# Designing a nanobody against a MobA-like NTP transferase domain

The starting design was a nanobody that lay with its long CDR3 loop across a helix and along a neighbouring strand of its target, a MobA-like NTP transferase domain-containing protein from the PVC group of bacteria. All structures and binding effects described here were predicted by computation, not measured in experiments.

Starting nanobody: EVQLVESGGGVVQPGGSLRLSCAASGFTSDILFLSWVRQAPGKGPEWVSAINLRGNRTYYADSVKGRFTISRDNSKNTLYLQMNSLRPEDTALYYCAKDFMIGDFLISVISSQGTLVTVSS

Target: MRKIGAVVLAAGGSSRLGRPKQLLSFRGETLVRRAVRAATEAQCDPVIVVIGPDGEAIRDELRATSALLVENAEWQNGLGTSIRCGLHQCADSIDAIVLLACDQPLVNATVVAALIAAHEKTGKPIVASSYAETVGIPALFDRSCFEALLALPDNSGAKSLIAARPDDVASILFEGGAVDIDTPEDFERLR

Structure prediction before any mutation:
């Protein structure tokens, strides 16, 4: 049984009202709690949440969960520092990692489970999410990618690694927008 | 295993046309579509178009709809992308890919080296 961890990237600036954006609500739940739930319900273990300057409020929000929080003192230097910070906490104990952001409220456990299943089916070391205009997180990276993730420049995110290695990537067409499968009839007809 | 080999790239002026080909072999029962994906310099991969294995259903990204036509010749196991009214922003490395479903999600796997299309005056 492969062990799949998750890193939720929750370090960042404040919202326009001085509240941490990670604590803004979408459909009755904070963004950070939604991301943790997506990972937890997809059976990711451990789930690491990388936090920055608003760590106390985020710790309180997540205290009933099994998530492990880590503070990134270098968060202002860029996403690469947060990826590195989170991966350091669990790299020795896992076979693959799922990277999640807080600002993608439509990501749920079904999406995360699909990343894991696509990794198993295709054998690809990277499974990324595709929207019509971008490919990136949520994404799964096999252990073979950890050295490259740890070596990312401070101001780079996972997207640059995905773009550099197209032969290593399977993509989940998350929106389905480029493929017109908008109705149950379209989906059933394809199957 | 499906093997994909594309060709037909080149340099063309804006407003011009180009036809890409992708030779495909060895289908498995879980593949639903063959597709074209492109990657412009410095950008991530962008899905372009897909066609089902029967060849009777086609799908296009909004950025290419009306200008590009995907087609398949099942007798030759060849996927085509006819690209008309080309623009500088169509400059990219073009890949063919195989698509299948896991749950409600379409998964696209690039299995080729790509063919370069350059649109410049």

Numbering is sequential along each chain, and residues belong to the nanobody unless labelled as the target's. Along the helix, F100 rested on target K121 and T122, I102 on target A117, A118 and K121, and F105 on target T110, V111 and A114, with target F174 also in reach. I107 bridged helix and strand at target A118 and I172, as V109 did at target T122 and A170. L106 and S108 formed backbone-to-backbone hydrogen bonds with target L173 and S171, respectively.

Outside the loop, D30 formed a salt bridge with target K121, and Q39 hydrogen-bonded to the backbone of target A163. P45 met target V135, and Y95 met target P166. Each round started from the best design so far, called the baseline.

Round 1. N56->G + I102->V + I107->V altered a position with no lasting target contact and shortened two isoleucines, I102 on target A117, A118 and K121, and I107 on target A118 and I172. Predicted binding was roughly preserved, and the baseline stayed. V107 kept both partners, V102 lost only target K121, and G56 made no steady contact. Valine probably supplied enough of the same branched, nonpolar surface.

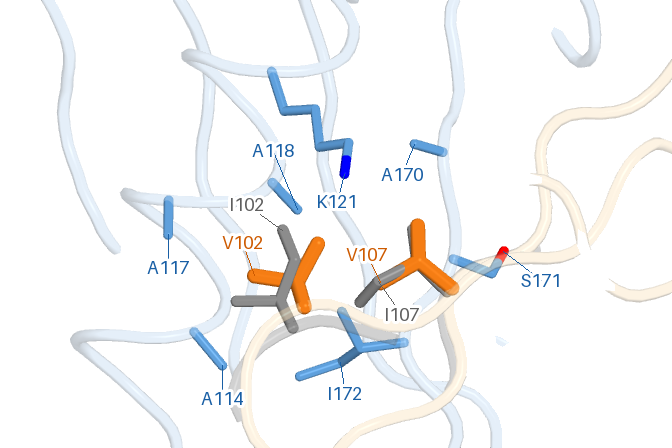
I102->V and I107->V near target A117, A118, K121 and I172, with old side chains gray, new ones orange and target residues blue. Only one of the repeated predictions is pictured each time, with dashes for its possible hydrogen bonds; the discussion ignores those that don't recur across predictions.

Round 2. I102->L + F105->T + I107->V changed the same isoleucines and the ring that lay on target T110, V111, A114 and F174. Modelled binding was severely impaired, and no reliable pose emerged. Since V107 had been tolerated in round 1, suspicion fell on the lost ring or the differently branched leucine, but this round could not separate them.

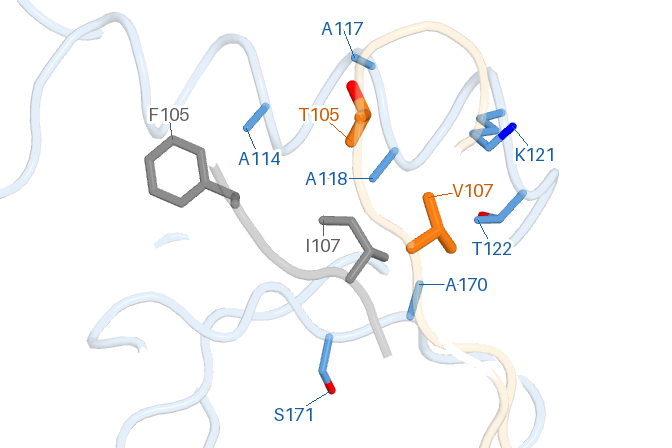
F105->T and I107->V, overlaid on the earlier pose, near target A114, A118 and K121.

Round 3. A50->I + I102->L + I110->E changed A50, which had no steady partner, I102 on the target helix, and I110, which grazed target K124, P166, D167 and V169. The target was predicted to be bound far worse than by the baseline. The nanobody could not be placed reliably, so added bulk at 50, a new shape at 102 and a charge at 110 all remained possible causes.

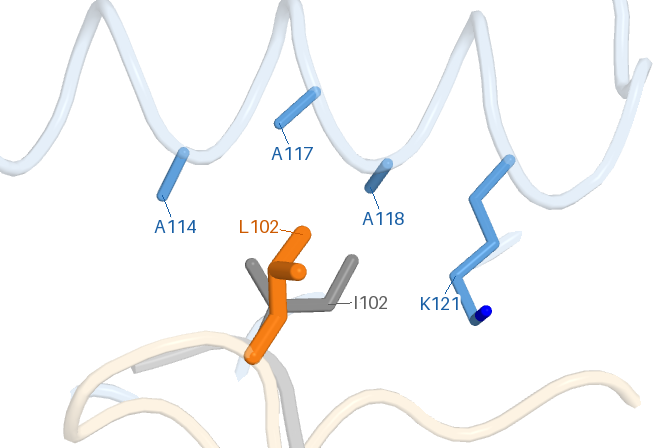
I102->L beside target A114, A117, A118 and K121.

Round 4. F33->G removed an aromatic side chain that had no lasting contact with the target. Computed binding was stronger, and this became the baseline. G33 made no steady contact either, but the pose shifted, separating P45 from target V135 and Y95 from target P166. The contacts did not explain the gain, although removing the ring may have let the nearby loops settle differently.

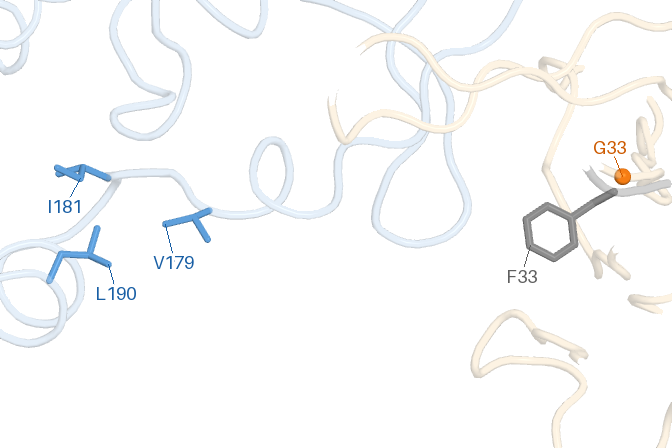
F33->G, shown with target V179, I181 and L190.

Round 5. L106->K + I107->N + S108->T rewrote the segment that paired with the backbone of target L173 and S171 and lay against target A118 and I172. In this mutant, predicted binding was greatly diminished, with no dependable pose. Lysine and threonine can make the same backbone bonds as the residues they replaced, so a polar asparagine between nonpolar target residues was a plausible, though unisolated, cause.

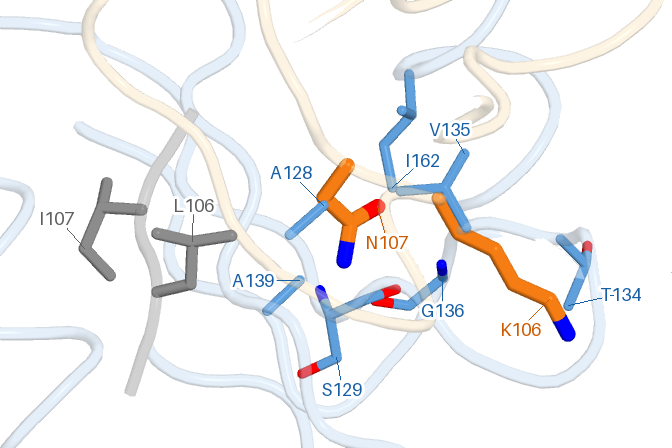
I107->N and L106->K, overlaid on the earlier pose, with target T134, V135 and G136.

Round 6. I102->F + F105->W + I110->L enlarged I102, now on target A114, A117, A118 and K121, and F105, now on target T110, V111, A114 and I172, and reshaped the peripheral I110. Binding was predicted to be badly impaired, and the model found no convincing arrangement. All the new residues were hydrophobic, which suggested that size and shape mattered here too.

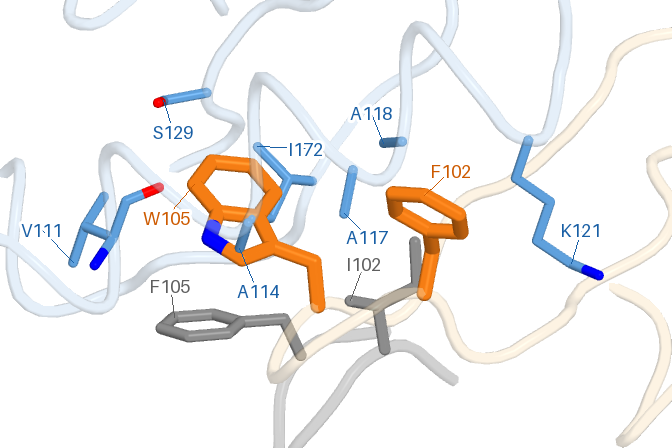
F105->W and I102->F, overlaid on the earlier pose, near target V111, A114, A117 and A118.

Round 7. I102->N + F105->I + L106->Q replaced the same two helix contacts and the leucine resting on target L173. The model had the target bound far worse than by the baseline and gave no trustworthy pose. An amide facing alanines and a smaller side chain in place of the ring could both have weakened nonpolar packing.

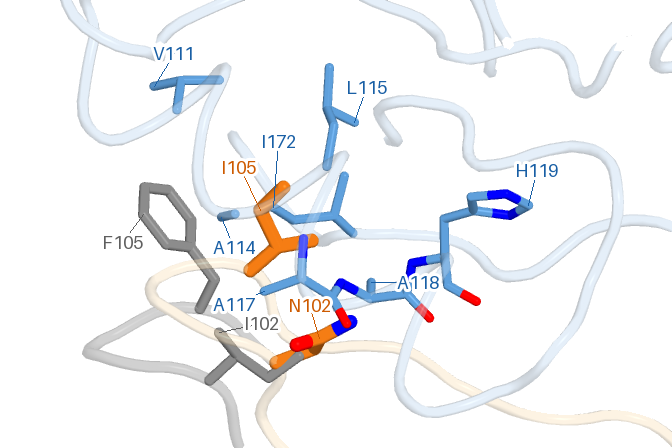
F105->I and I102->N, overlaid on the earlier pose, near target V111, A114, A118 and I172.

Round 8. F100->Y + I107->R + S108->F changed F100 on target K121 and T122, I107 on target A118 and I172, and S108, the backbone partner of target S171. Computed binding was much weaker, and the placement was uncertain. A long, charged arginine seemed ill suited to the nonpolar site at 107, though the other changes may have contributed.

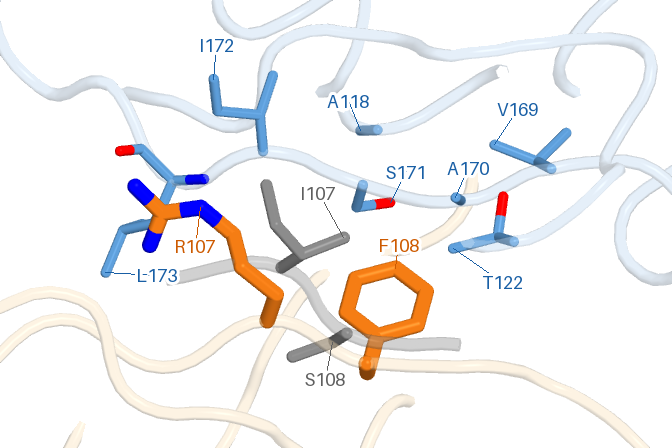
I107->R and S108->F, overlaid on the earlier pose, near target A118, S171 and I172.

Round 9. R57->S + L106->R + I107->V changed R57, which had no steady partner, L106 on target L173, and I107 on target A118 and I172. Predicted binding was enhanced, and all three changes entered the baseline. V107 retained both partners, and S57 made no lasting contact. R106 lost the packing against target L173 but kept the backbone hydrogen bond, which needs no particular side chain. No new contact accounted for the gain, and no single change could be credited.

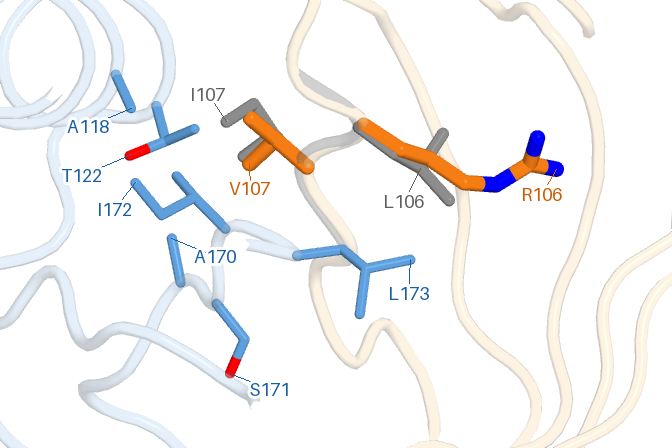
I107->V and L106->R beside target A118, I172 and L173.

Round 10. V107->E put an acid in place of the valine touching target A118 and I172. Modelled binding was heavily impaired, leaving no credible pose. This single change isolated the sensitivity suspected in rounds 5 and 8. A carboxylate there would probably have had to shed its water without gaining a polar partner.

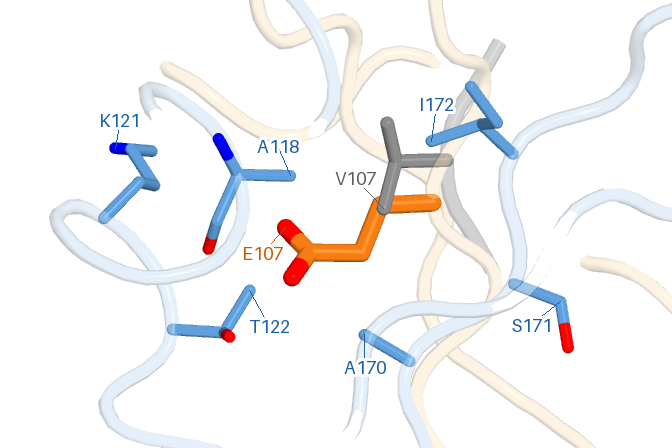
V107->E, overlaid on the earlier pose, near target A118, T122 and I172.

Round 11. N56->G + I102->V + G103->S changed two positions without steady contacts and shortened I102, which lay on target A114, A117, A118 and K121. The target was predicted to be bound better than by the baseline, and the set was carried forward. V102 covered target A117, A118 and K121, S103 took up target A114, and G56 had no steady partner. Elsewhere, P45 regained target V135, R106 settled against target L173, and V109 reached target K124. Valine and serine may have fitted the helix better as a pair, but none of the changes was tested alone.

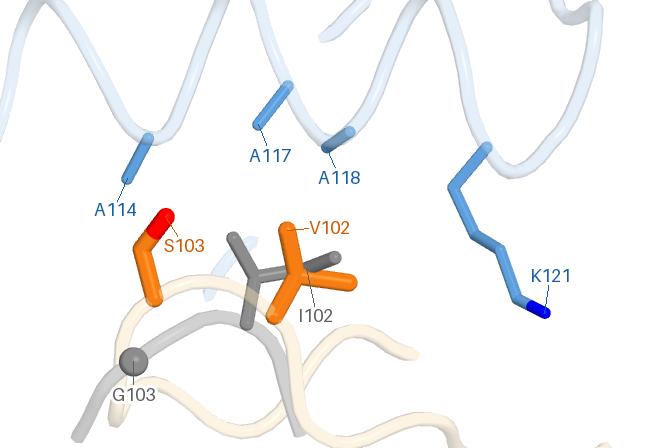
I102->V and G103->S beside target A114, A117, A118 and K121.

Round 12. R106->G + V107->A + S108->T altered R106 on target L173, V107 on target A118 and I172, and S108 opposite target S171. Expected binding was far weaker, with no well-defined pose. Glycine may have loosened the paired backbone, and alanine may have been too short to span helix and strand.

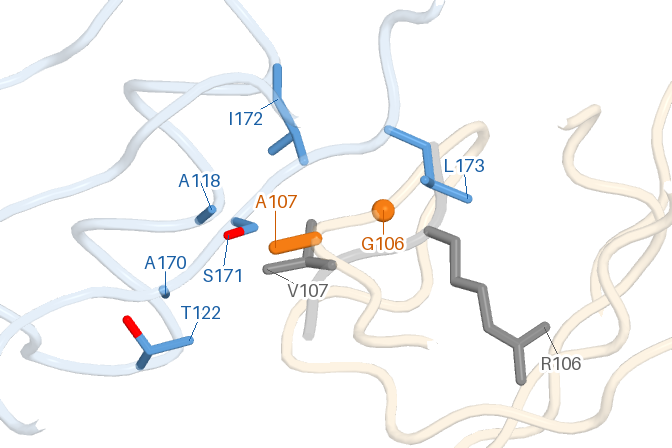
V107->A and R106->G beside target A118, I172 and L173.

Round 13. D30->Y replaced the aspartate that leaned on target K121 and formed a salt bridge with it. In this mutant, computed binding was diminished. Y30 found no lasting partner, and F100 lost touch with target T122. The likeliest reason was the missing charge pair, which a neutral ring could not replace.

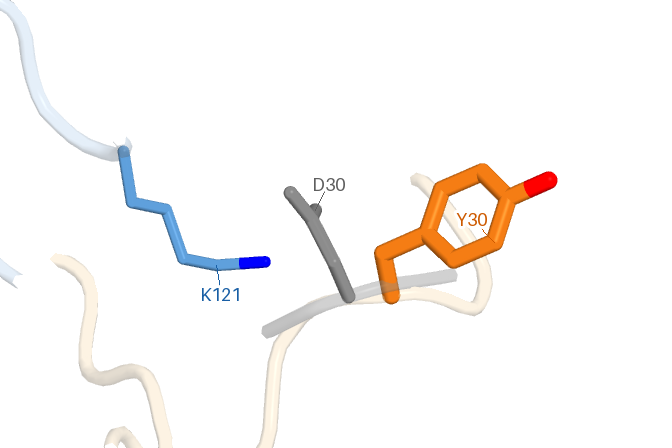
D30->Y beside target K121.

Round 14. D30->S + V102->K + S108->F changed the acid paired with target K121, the valine on target A117, A118 and K121, and the serine bonded to target S171. Predicted binding was sharply impaired. S30 only brushed target K121, and K102 had no steady contact. F108 kept the backbone bond and lay on target S130 and S171, while K43 gained a salt bridge with target E133. However, Q39 lost its bond to target A163, S103 left target A114, and V107 left target I172. Removing an acid and adding a base near target K121 may have outweighed the new contacts.

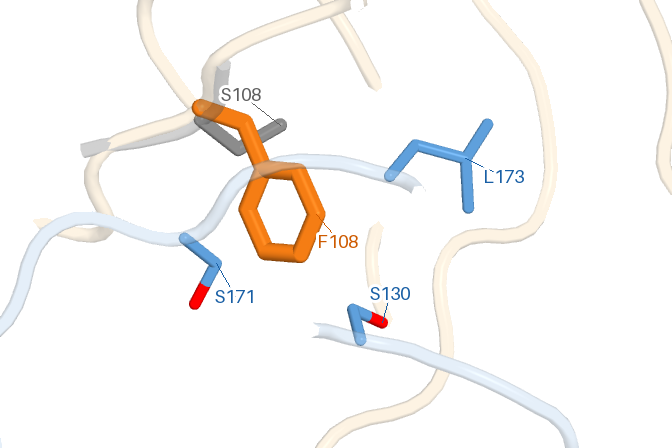
S108->F beside target S130, S171 and L173.

Round 15. F105->Q exchanged the ring nestled among target T110, V111, A114, I172 and F174 for an amide. In the prediction, the target was bound far worse than by the baseline. The nanobody took a different pose, with Q105 touching only target T110 and F174. A flexible polar chain apparently could not stand in for the ring on this largely hydrophobic patch.

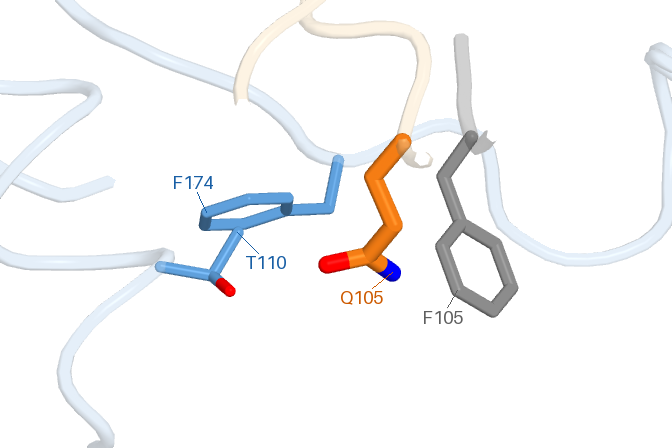
F105->Q near target T110 and F174, with the old nanobody overlaid on the new pose.

Round 16. V109->K replaced the valine lying on target T122, K124 and A170. Modelled binding was much weaker, and no reliable placement was found. Lysine may have been too long for the site, or repelled by target K124.

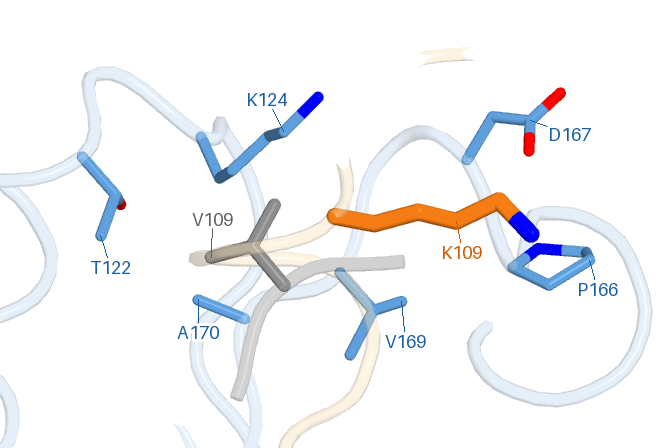
V109->K, overlaid on the earlier pose, near target T122, K124 and A170.

Round 17. V102->Y put an aromatic ring where valine met target A117, A118 and K121. Predicted binding was drastically diminished, and the pose was unresolved. Alanines allow a loop to approach a helix closely, so tyrosine probably lacked room, a reading consistent with the F102 variant in round 6.

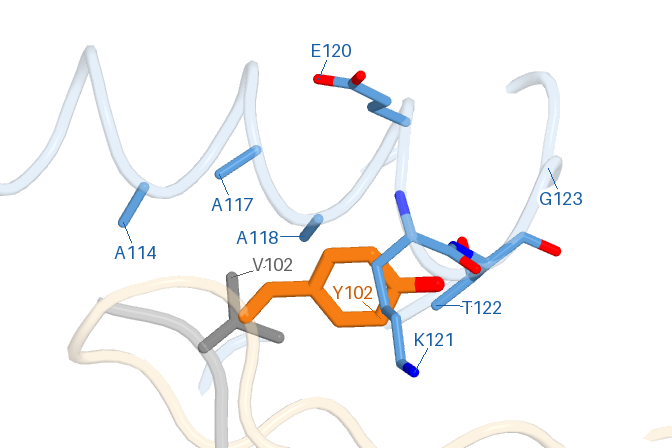
V102->Y, overlaid on the earlier pose, near target A117, A118 and K121.

Round 18. F100->Y added a hydroxyl to the ring on target K121 and T122. Computed binding was about the same, and the baseline was retained. Y100 kept both partners, although V102 lost target A118 and V109 lost target K124. The shared ring seemed to do the work, with no net benefit from the hydroxyl.

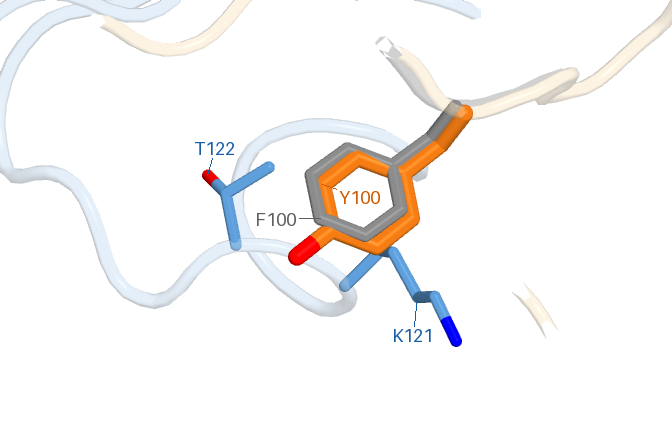
F100->Y beside target K121 and T122.

The best design was the baseline from round 11, carrying F33->G + N56->G + R57->S + I102->V + G103->S + L106->R + I107->V. It was predicted to bind far better than the starting nanobody, and its interface was modelled with confidence.

Final nanobody: EVQLVESGGGVVQPGGSLRLSCAASGFTSDILGLSWVRQAPGKGPEWVSAINLRGGSTYYADSVKGRFTISRDNSKNTLYLQMNSLRPEDTALYYCAKDFMVSDFRVSVISSQGTLVTVSS

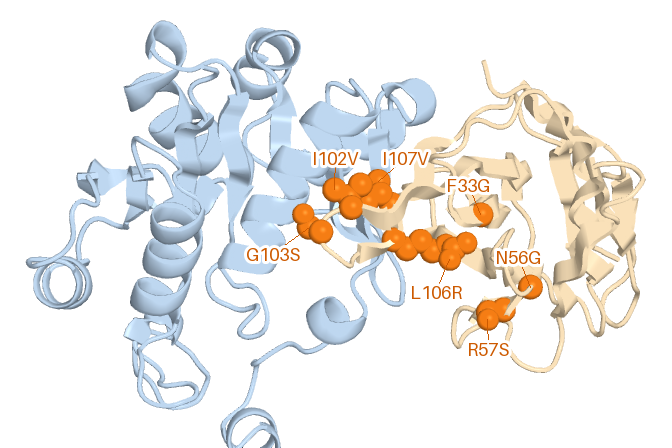
The whole final complex, with the target pale blue, the nanobody pale orange and side chains that differ from the start as orange spheres.

Overall, the predictions favored a loop that laid closely fitting nonpolar side chains on the target helix while pairing its backbone with target S171 and L173. The core called for phenylalanine at 105, valine or isoleucine at 102 and 107, and a compact hydrophobic residue such as valine at 109. Target K121 was best met by aspartate at 30 and either phenylalanine or tyrosine at 100. Position 106 held its backbone bond with leucine or arginine. Glycine at 33 helped without a steady contact, and serine at 103 belonged to a favorable combination.

The predictions argued against charge at 107 or 109, a bulky ring at 102, a polar replacement for F105, and loss of the acid at 30. Leucine at 102, tryptophan at 105 and alanine at 107 appeared only in unfavorable combinations, so the case against each was less certain.